Biochemist: Which surface of the target, a DUF3168 domain-containing protein, does this nanobody cover?

The target sequence is: MNLEQMLETGLKIPGIKSFFPIIPPCFTWYLVSAGAGLLGNGEETELAEQYQVDIWCVIRDEAVRLTEQARKVIMSERFNMVPTISYGYDTNGKLWRGTIMFYHVKEDN

The starting binder is: QVQLQESGGGLVQPGGSLRLSCAASGFTSNVAFMSWVRQAPGEGREWVSDIHYDDGDTFYADSVKGRFTIARDNVKNTLYLLMDSLKSDDTAVYYCARQVLIDEEHAIFKRHWGQGTQVTVSS

Folding the sequences together gives this model.
């Protein structure tokens, strides 16, 4: 999965590298957690990765629209699942933020 | 604890149809998706289809696209696989599987398997 390329193509807004100022509309993303080994319940378990995508916009309605579109783009891949969406406002940056969190499960034969 | 039981398998002629069912017993929470997976004699498991619980999106292996349909009935807690235009290559034991998110912090999923149902396509 190339998350940055999928979102740049699907949303037509840039992904932001941490090395330059935020110019909205744009998105940032990071890996929240990756399989670190945990107790199974004595049955087959699968490790996954959890990602967070933040979509930054000046206008609230645009943040909502782009975040819903991002959900569709992300969820079009079968190994992406369990999405959650939340919204916030960054008073320092004066930007609306749409956040989508999801899991990417690797196929295990 | 949860149990998955498949049914609906059998012997069918090429070009025929079957409907497989997978009944889930027990309470279900945090289910991410359910799957059909098949295994022919002497071969590895082959993924067939997924259905996601959050939005109902469906996914199919190229070998079955256009011929098979995955569906679920949330009231009956039952997963279906509708198989049309069956070919000899579809002969296999068909398993349903269910993936449940069991640890949000560490991104851990658990996969439960059914016992399988035999599908045989022969002239």
């Amino acid at each position: 999965m190339n998350l940055e390329q999928m979102l740049e193509t699907g949303l037509k807004i840039p992904g932001i590298k941490s090395f330059f100022p935020i110019i909205p509309p744009c998105f940032t993303w990071y890996l929240v957690s990756a399989g670190a080994g945990l107790l199974g319940n004595g049955e087959e378990t699968e490790l996954a990765e959890q990602y967070q995508v933040d979509i930054w916009c000046v206008i609230r309605d645009e943040a909502v629209r782009l975040t819903e579109q991002a959900r569709k783009v992300i969820m079009s891949e079968r190994f992406n699942m369990v999405p959650t969406i939340s919204y916030g406002y960054d008073t320092n940056g004066k930007l609306w933020r749409g956040t989508i969190m999801f899991y990417h499960v690797k196929e295990d034969n | 604890q949860v149990q998955l039981q498949e049914s609906g398998g059998g012997l069918v002629q090429p070009g025929g149809s079957l409907r497989l069912s997978c009944a889930a017993s027990g309470f279900t929470s945090n289910v991410a998706f359910m799957s059909w997976v098949r295994q022919a004699p002497g071969e590895g498991r082959e993924w067939v289809s997924d259905i996601h619980y959050d939005d109902g999106d469906t996914f199919y292996a190229d070998s079955v696209k256009g011929r098979f349909t995955i569906a679920r009935d949330n009231v009956k807690n039952t997963l279906y696989l509708l198989m049309d235009s069956l070919k000899s290559d579809d002969t296999a034991v068909y398993y349903c599987a269910r993936q449940v998110l069991i640890d949000e912090e560490h991104a851990i999923f658990k996969r439960h398997w059914g016992q399988g149902t035999q599908v045989t396509v022969s002239s």

Structural biologist: It covers strands bearing the target's Ala48, Tyr103 and Val105, an acidic loop around Glu46, and a loop carrying Arg78 and Met81. Numbering runs sequentially along each chain, without an antibody scheme. All structures and outcomes here are computed, not measured. Each round changes the best design so far, the template.

Biochemist: Would D103M, F109Y and H112L make the binder better?

Structural biologist: Probably not; it looks worse. Binder Phe109 sits among the target's Ala48, Met81, Val82, Tyr103 and Val105, while binder Asp103 and His112 make little contact. The variant has no reliable pose. A hydroxyl may suit that greasy patch poorly, but the three changes cannot be separated.

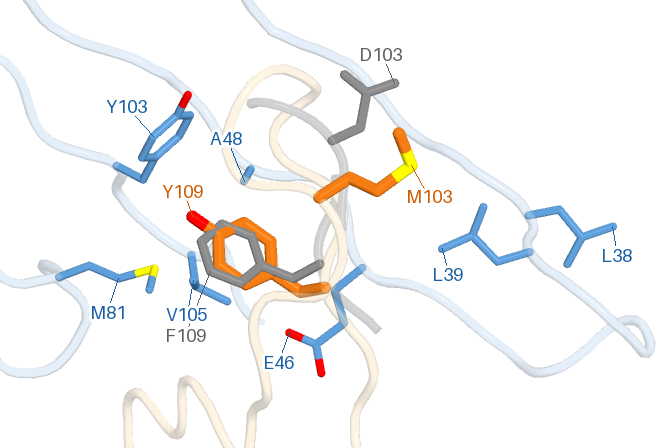
F109Y and D103M near target Glu46, Met81 and Tyr103, with old side chains gray, new ones orange and target residues blue. In every panel, a dashed line is a polar contact in that particular model; the text counts only contacts that most of the models share.

Biochemist: Tell me whether H52I leaves binding better or worse than the template's.

Structural biologist: Worse, by prediction. His52 in the binder's CDR2 rests against target Arg78 and hydrogen-bonds to its backbone. The variant cannot be placed with confidence, plausibly because an isoleucine side chain cannot make that bond.

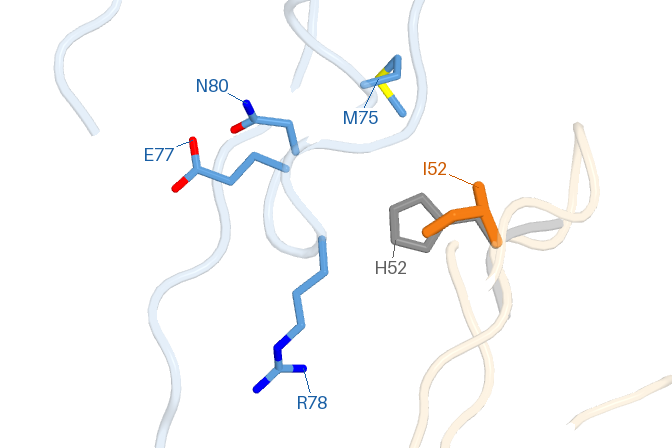
H52I laid onto the template's pose, near target Glu77, Arg78 and Asn80.

Biochemist: What do D54Y, A107W and F109G do to affinity?

Structural biologist: They are predicted to reduce it. In CDR3, binder Ala107 and Phe109 pair their backbones with target Ala48 and Glu46; binder Asp54 only grazes target Pro83. No clear pose emerges afterward. Tryptophan may crowd the pairing, and glycine removes a well-packed ring.

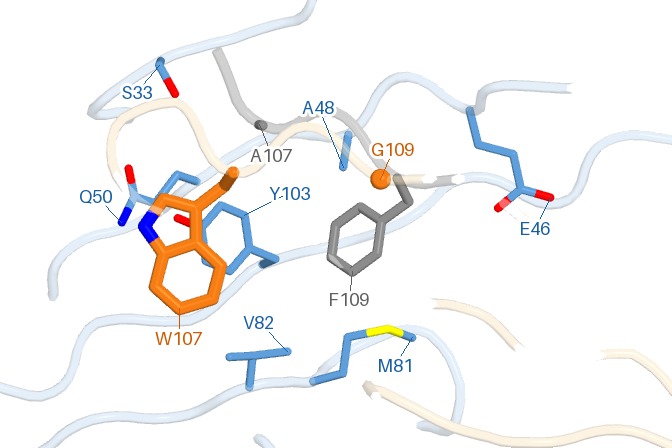
A107W and F109G laid onto the template's pose, near target Glu46, Ala48 and Tyr103.

Biochemist: What do A32I and D55Y do to the strength of the complex?

Structural biologist: They weaken it in the model. Ala32 in the binder's CDR1 touches target Met81, and binder Asp55 hardly reaches target Arg71 and Met75. The new contacts are uncertain, so they do not show which change is responsible.

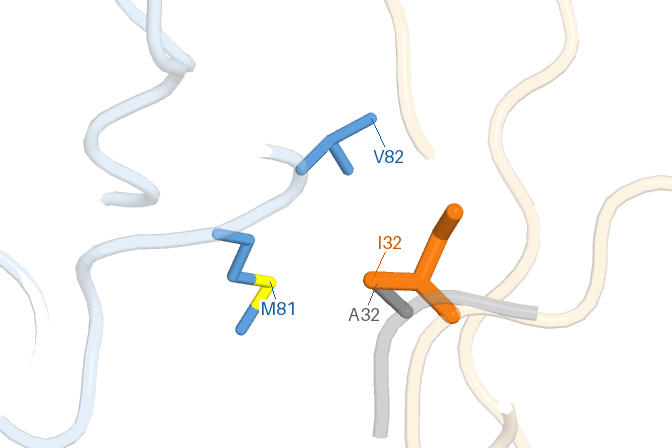
A32I beside target Met81 and Val82.

Biochemist: Tell me whether F59I affects binding.

Structural biologist: It seems to: predicted binding weakens. Binder Phe59 lies across target Ser76, Glu77 and Arg78. With isoleucine the pose is unresolved, suggesting that a flat ring covers this stretch better than a branched chain.

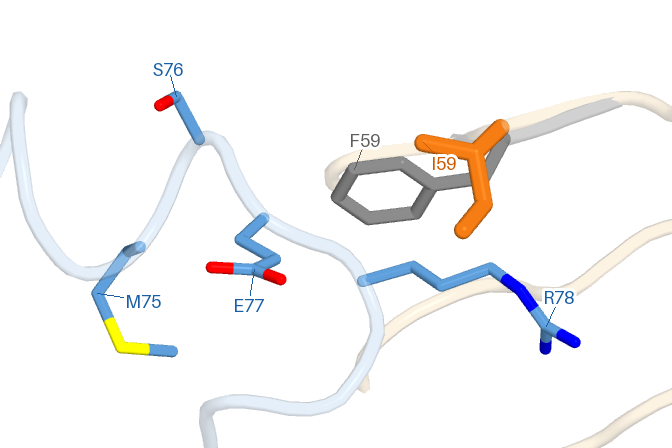
F59I laid onto the template's pose, beside target Ser76, Glu77 and Arg78.

Biochemist: Is the variant with I102D, H106S and A107K worse at binding than the template?

Structural biologist: Yes, it is predicted to be worse. Binder Ile102 has no steady partner, His106 leans on target Leu38, and binder Ala107 fits against target Ala48, Glu49 and Tyr103. Lysine may be too long for that space, though there is no dependable pose to show it.

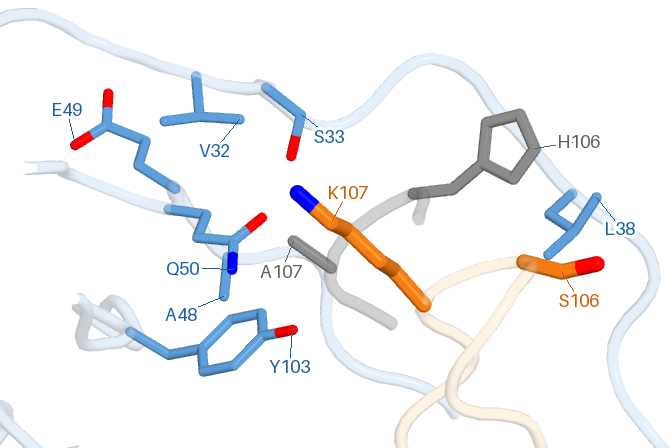
A107K and H106S laid onto the template's pose, near target Leu38, Ala48 and Glu49.

Biochemist: Would H52D make the binder better?

Structural biologist: Probably not; it looks worse, and its placement is unclear. Neither greasy isoleucine nor acidic aspartate replaces histidine, even beside the target's positive Arg78. I infer that the site favors a ring that can also donate a hydrogen bond.

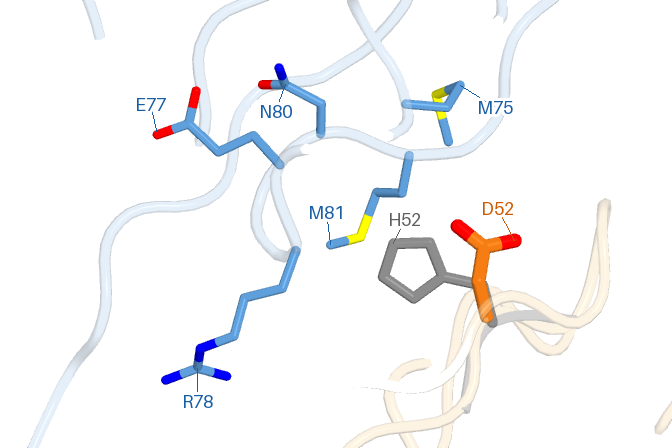
H52D laid onto the template's pose, near target Glu77, Arg78 and Met81.

Biochemist: Does E105S leave binding better or worse?

Structural biologist: Neither; computed binding looks about equal. The backbone of binder Glu105 hydrogen-bonds to target Ser33, which serine only brushes. Binder Ile108 also loses target Leu38, and binder Trp113 its bond to target Glu44. These contacts seem dispensable, and the template stays as it is.

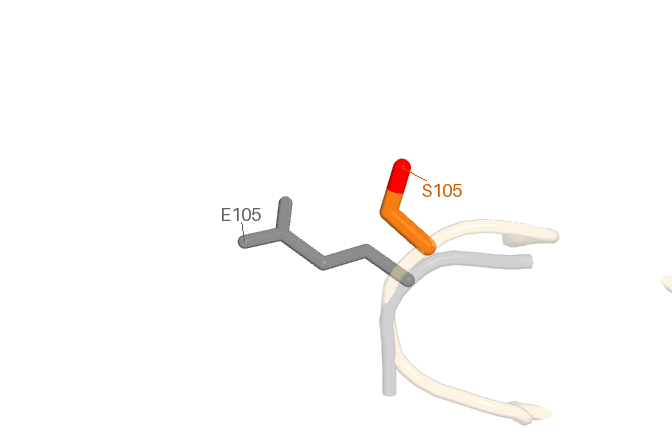
E105S, with no target residue close enough to be drawn.

Biochemist: What do L101N and R111H do to affinity?

Structural biologist: They reduce the predicted affinity. Binder Leu101 rests on target Tyr103, while binder Arg111 forms a salt bridge with target Glu46 and a backbone bond with Glu44. The new pose is uncertain, but asparagine is less hydrophobic and histidine is shorter and mostly neutral, so either could contribute.

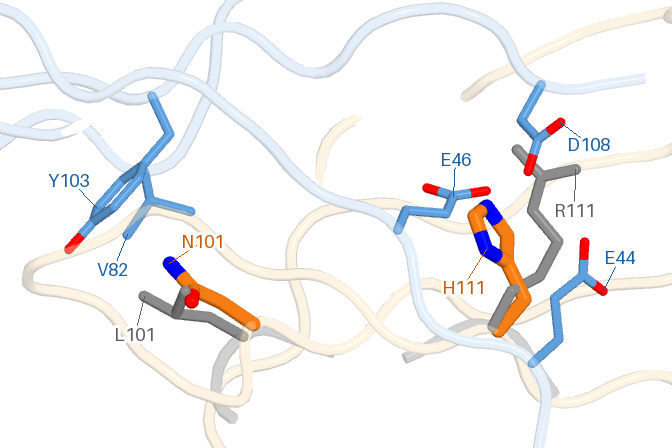
R111H and L101N laid onto the template's pose, near target Glu44, Glu46 and Tyr103.

Biochemist: What do A32Y and F109Y do to the strength of the complex?

Structural biologist: They are expected to weaken it. Binder Ala32 and Phe109 both touch target Met81, and enlarging both may crowd it; the model settles on no pose. Tyrosine at binder position 109 has now fared worse twice, though never alone.

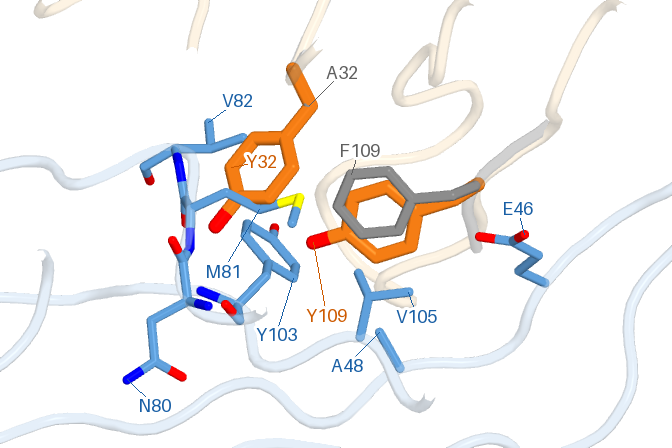
F109Y and A32Y laid onto the template's pose, near target Met81, Tyr103 and Val105.

Biochemist: Do D50Y, D54L and Q99K affect binding?

Structural biologist: They seem to: modelled binding weakens, with no trustworthy pose. Binder Asp50 forms a salt bridge with target Arg78, which tyrosine cannot keep. That is a likely cost, although binder Asp54 and Gln99, which only skim target Pro83 and Glu46, change too.

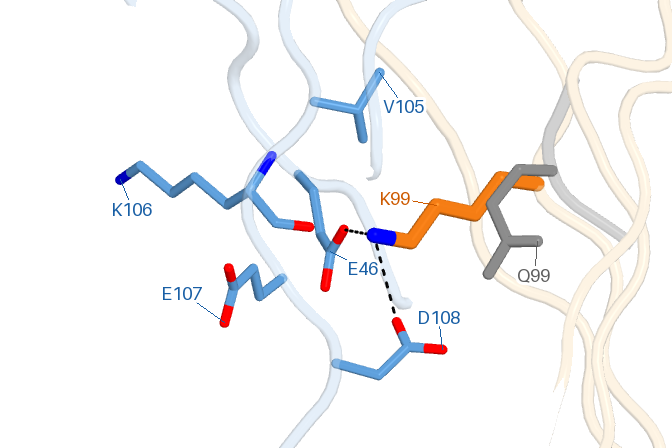
Q99K near target Glu46, Val105 and Glu107.

Biochemist: Is the variant with D103W and E104T a worse binder than the template?

Structural biologist: Yes, the prediction is worse. Binder Asp103 has no lasting contact, and binder Glu104 bonds to target Tyr103 through its backbone, as threonine could in principle. The variant's position is unresolved, and the contacts do not explain the result.

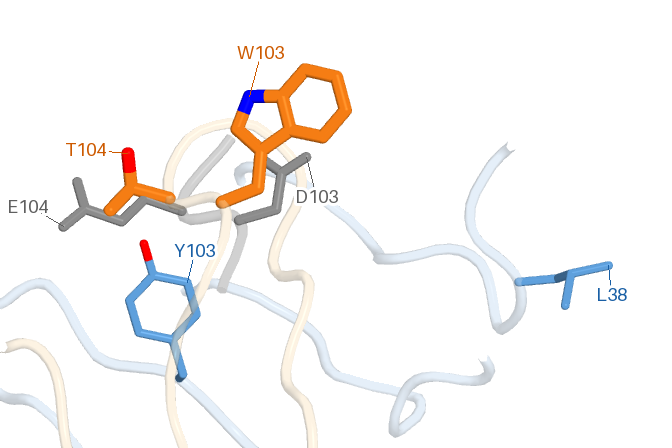
E104T and D103W near target Leu38 and Tyr103.

Biochemist: Would Q99L, E104P and I108T make the binder better?

Structural biologist: Probably, yes, and this becomes the template. Where binder Gln99 hardly met target Glu46, leucine nestles against Glu46, Met81 and Val105. Binder Pro104 keeps the backbone bond to target Tyr103, and binder Thr108 keeps target Thr45 but loses Leu38.

Elsewhere, binder Ile102 and Ala107 gain target Leu39 and Ala34. Binder His52 stops packing against target Arg78, and binder Arg111 and Trp113 lose their bonds to target Glu44. Leucine may extend the hydrophobic contact and proline may stiffen CDR3, but no change is isolated.

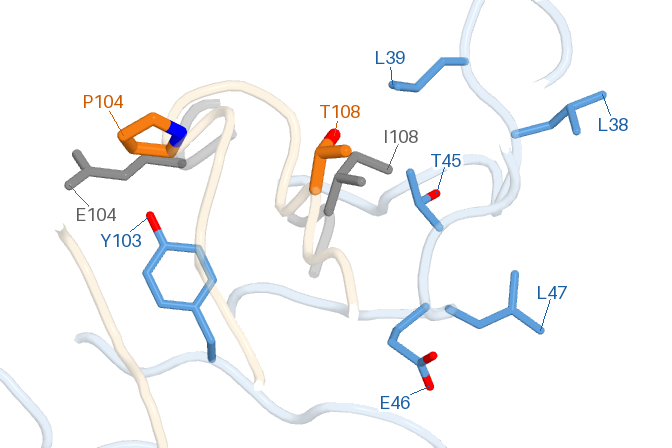
I108T and E104P near target Leu38, Thr45 and Tyr103.

Biochemist: Do D50N and L101K leave binding better or worse than this new template's?

Structural biologist: Far worse, by prediction, with no credible pose. Asparagine removes the charge that binder Asp50 offers target Arg78, and lysine puts a charge where binder Leu101 meets target Tyr103. Either could be costly.

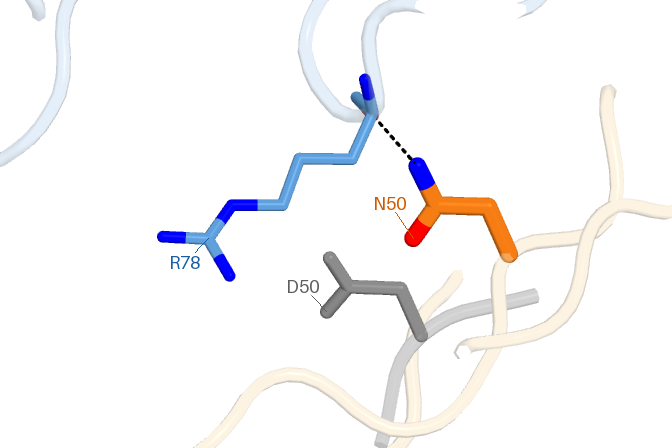
D50N beside target Arg78.

Biochemist: What do P104Q and A107W do to affinity?

Structural biologist: They sharply reduce it in the model. Binder Pro104 bonds to target Tyr103, and binder Ala107 is enclosed by target Ala34, Ala48, Glu49 and Tyr103. The variant cannot be reliably placed. Tryptophan probably lacks room, and losing proline may loosen the loop.

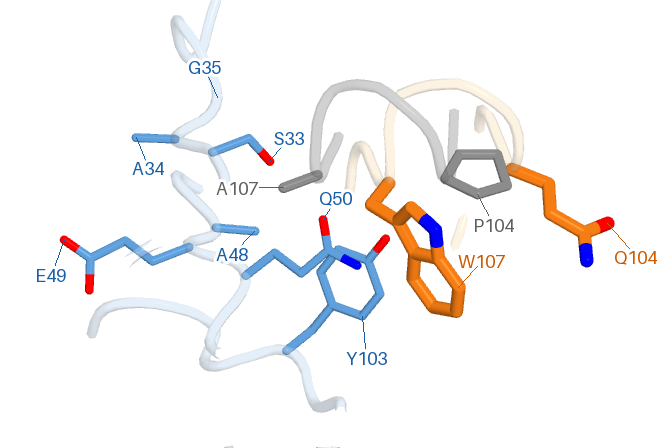
A107W and P104Q near target Ala34, Ala48, Glu49 and Tyr103.

Biochemist: What do D55Y and L101I do to the strength of the complex?

Structural biologist: They are predicted to strengthen it, and both join the template. Binder Tyr55 lies against target Met75 and Val82, which aspartate scarcely reached, and binder residue 101 trades target Tyr103 for Met81. Binder Phe33 and Asp50 gain target Phe79, though binder His52 and Pro104 lose their hydrogen bonds.

Broader hydrophobic contact may outweigh those losses. D55Y fares worse alongside A32I on the starting template, so either A32I is the trouble in that round or tyrosine's effect depends on its surroundings.

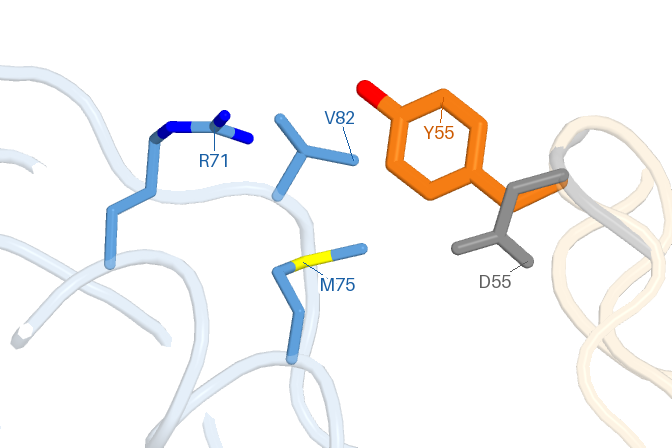
D55Y near target Arg71, Met75 and Val82, with the old binder laid onto the new pose.

Biochemist: Tell me whether F59M and R111K affect binding.

Structural biologist: They seem to: predicted binding weakens greatly, and the pose becomes uncertain. Binder Phe59 covers target Ser76 through Arg78. Binder Arg111 bridges to target Glu46, touches Glu107 and bonds to the backbone of Lys106. Lysine keeps the charge but may not sustain that network, and methionine lacks the ring.

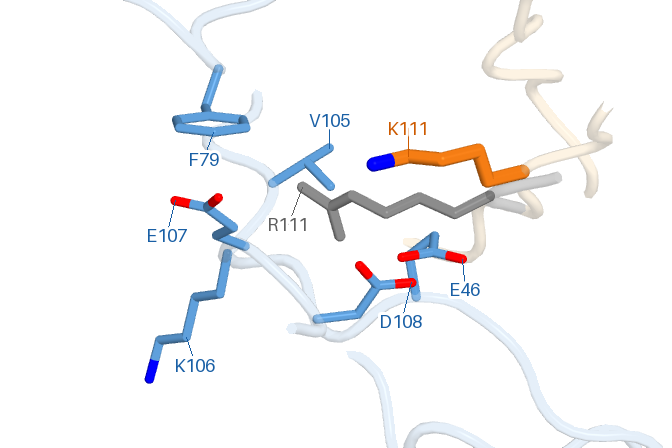
R111K near target Glu46, Lys106 and Glu107.

Biochemist: Is the variant with F59N and P104S worse at binding than the template?

Structural biologist: Yes, it is computed to be worse. Binder Asn59 keeps target Ser76 but loses Glu77 and Arg78. The salt bridge from binder Asp50 to target Arg78 also goes, as does binder Phe33's contact with target Met81. New hydrogen bonds, from binder Ser104 and His52 to target Tyr103 and Asn80, apparently do not compensate.

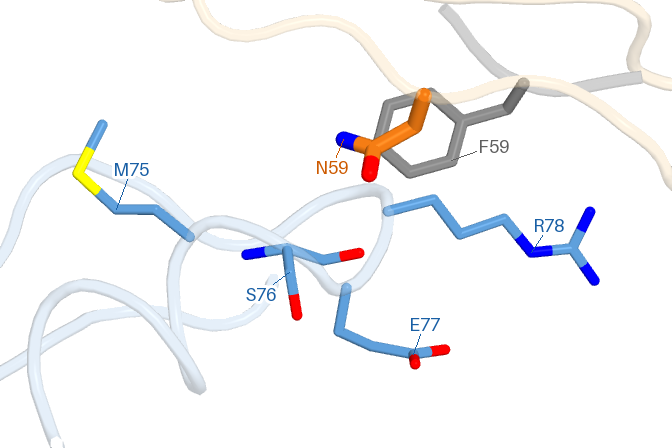
F59N beside target Ser76, Glu77 and Arg78.

Biochemist: Would F33A make the binder better?

Structural biologist: Probably, yes, and the change is kept. Binder Phe33 touches target Phe79 and Met81; alanine keeps only Met81, and the pose shifts. Binder His52 regains its bond to the backbone of target Arg78 and settles against Arg78 and Met81. Binder Ala32, Asp50 and Tyr55 lose target Met81, Phe79 and Met75, respectively. The smaller side chain may let CDR2 seat better on this loop.

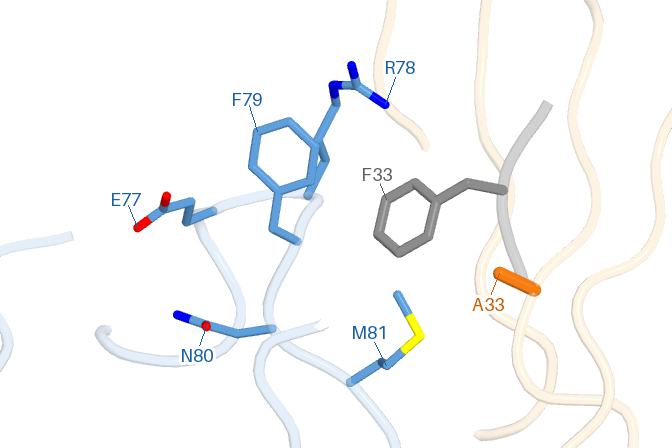
F33A near target Arg78, Phe79 and Met81.

Biochemist: Which design is best overall?

Structural biologist: The one carrying F33A, D55Y, Q99L, L101I, E104P and I108T. It is predicted to bind far better than the start, with moderate confidence in its interface.

Its sequence is: QVQLQESGGGLVQPGGSLRLSCAASGFTSNVAAMSWVRQAPGEGREWVSDIHYDYGDTFYADSVKGRFTIARDNVKNTLYLLMDSLKSDDTAVYYCARLVIIDPEHATFKRHWGQGTQVTVSS

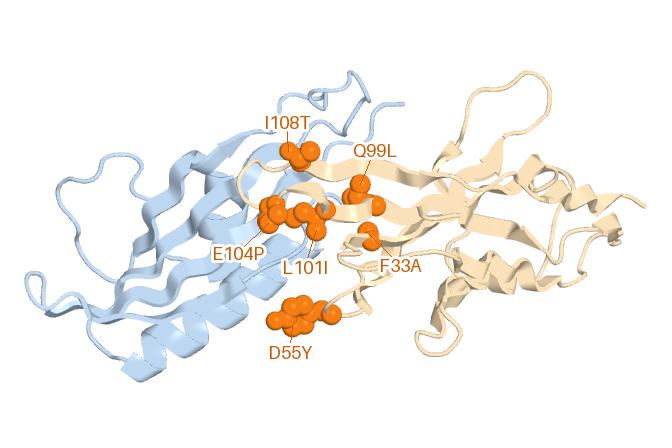
The whole final complex, with the target pale blue, the binder pale orange and side chains that differ from the start as orange spheres.

Biochemist: So what does this target want from a binder?

Structural biologist: The predictions favor surrounding target Arg78 with the binder's Trp47, an acid at 50, histidine at 52 and phenylalanine at 59, with a small residue at 33 beside target Met81. Single changes support the choices at binder positions 33, 52 and 59; the rest is inferred from contacts and combined changes.

Along the strands and acidic loop, they favor the binder's small Ala107, hydrophobic Leu99 and Phe109, Pro104 bonding to target Tyr103, and binder Arg111 paired with target Glu46. Binder Tyr55 ends up against target Arg71 and Pro83, while binder position 105 tolerates serine. They disfavor variants that put bulk at binder position 107, a polar residue at 101 or tyrosine or glycine at 109, or that replace Asp50, His52, Phe59 or Arg111.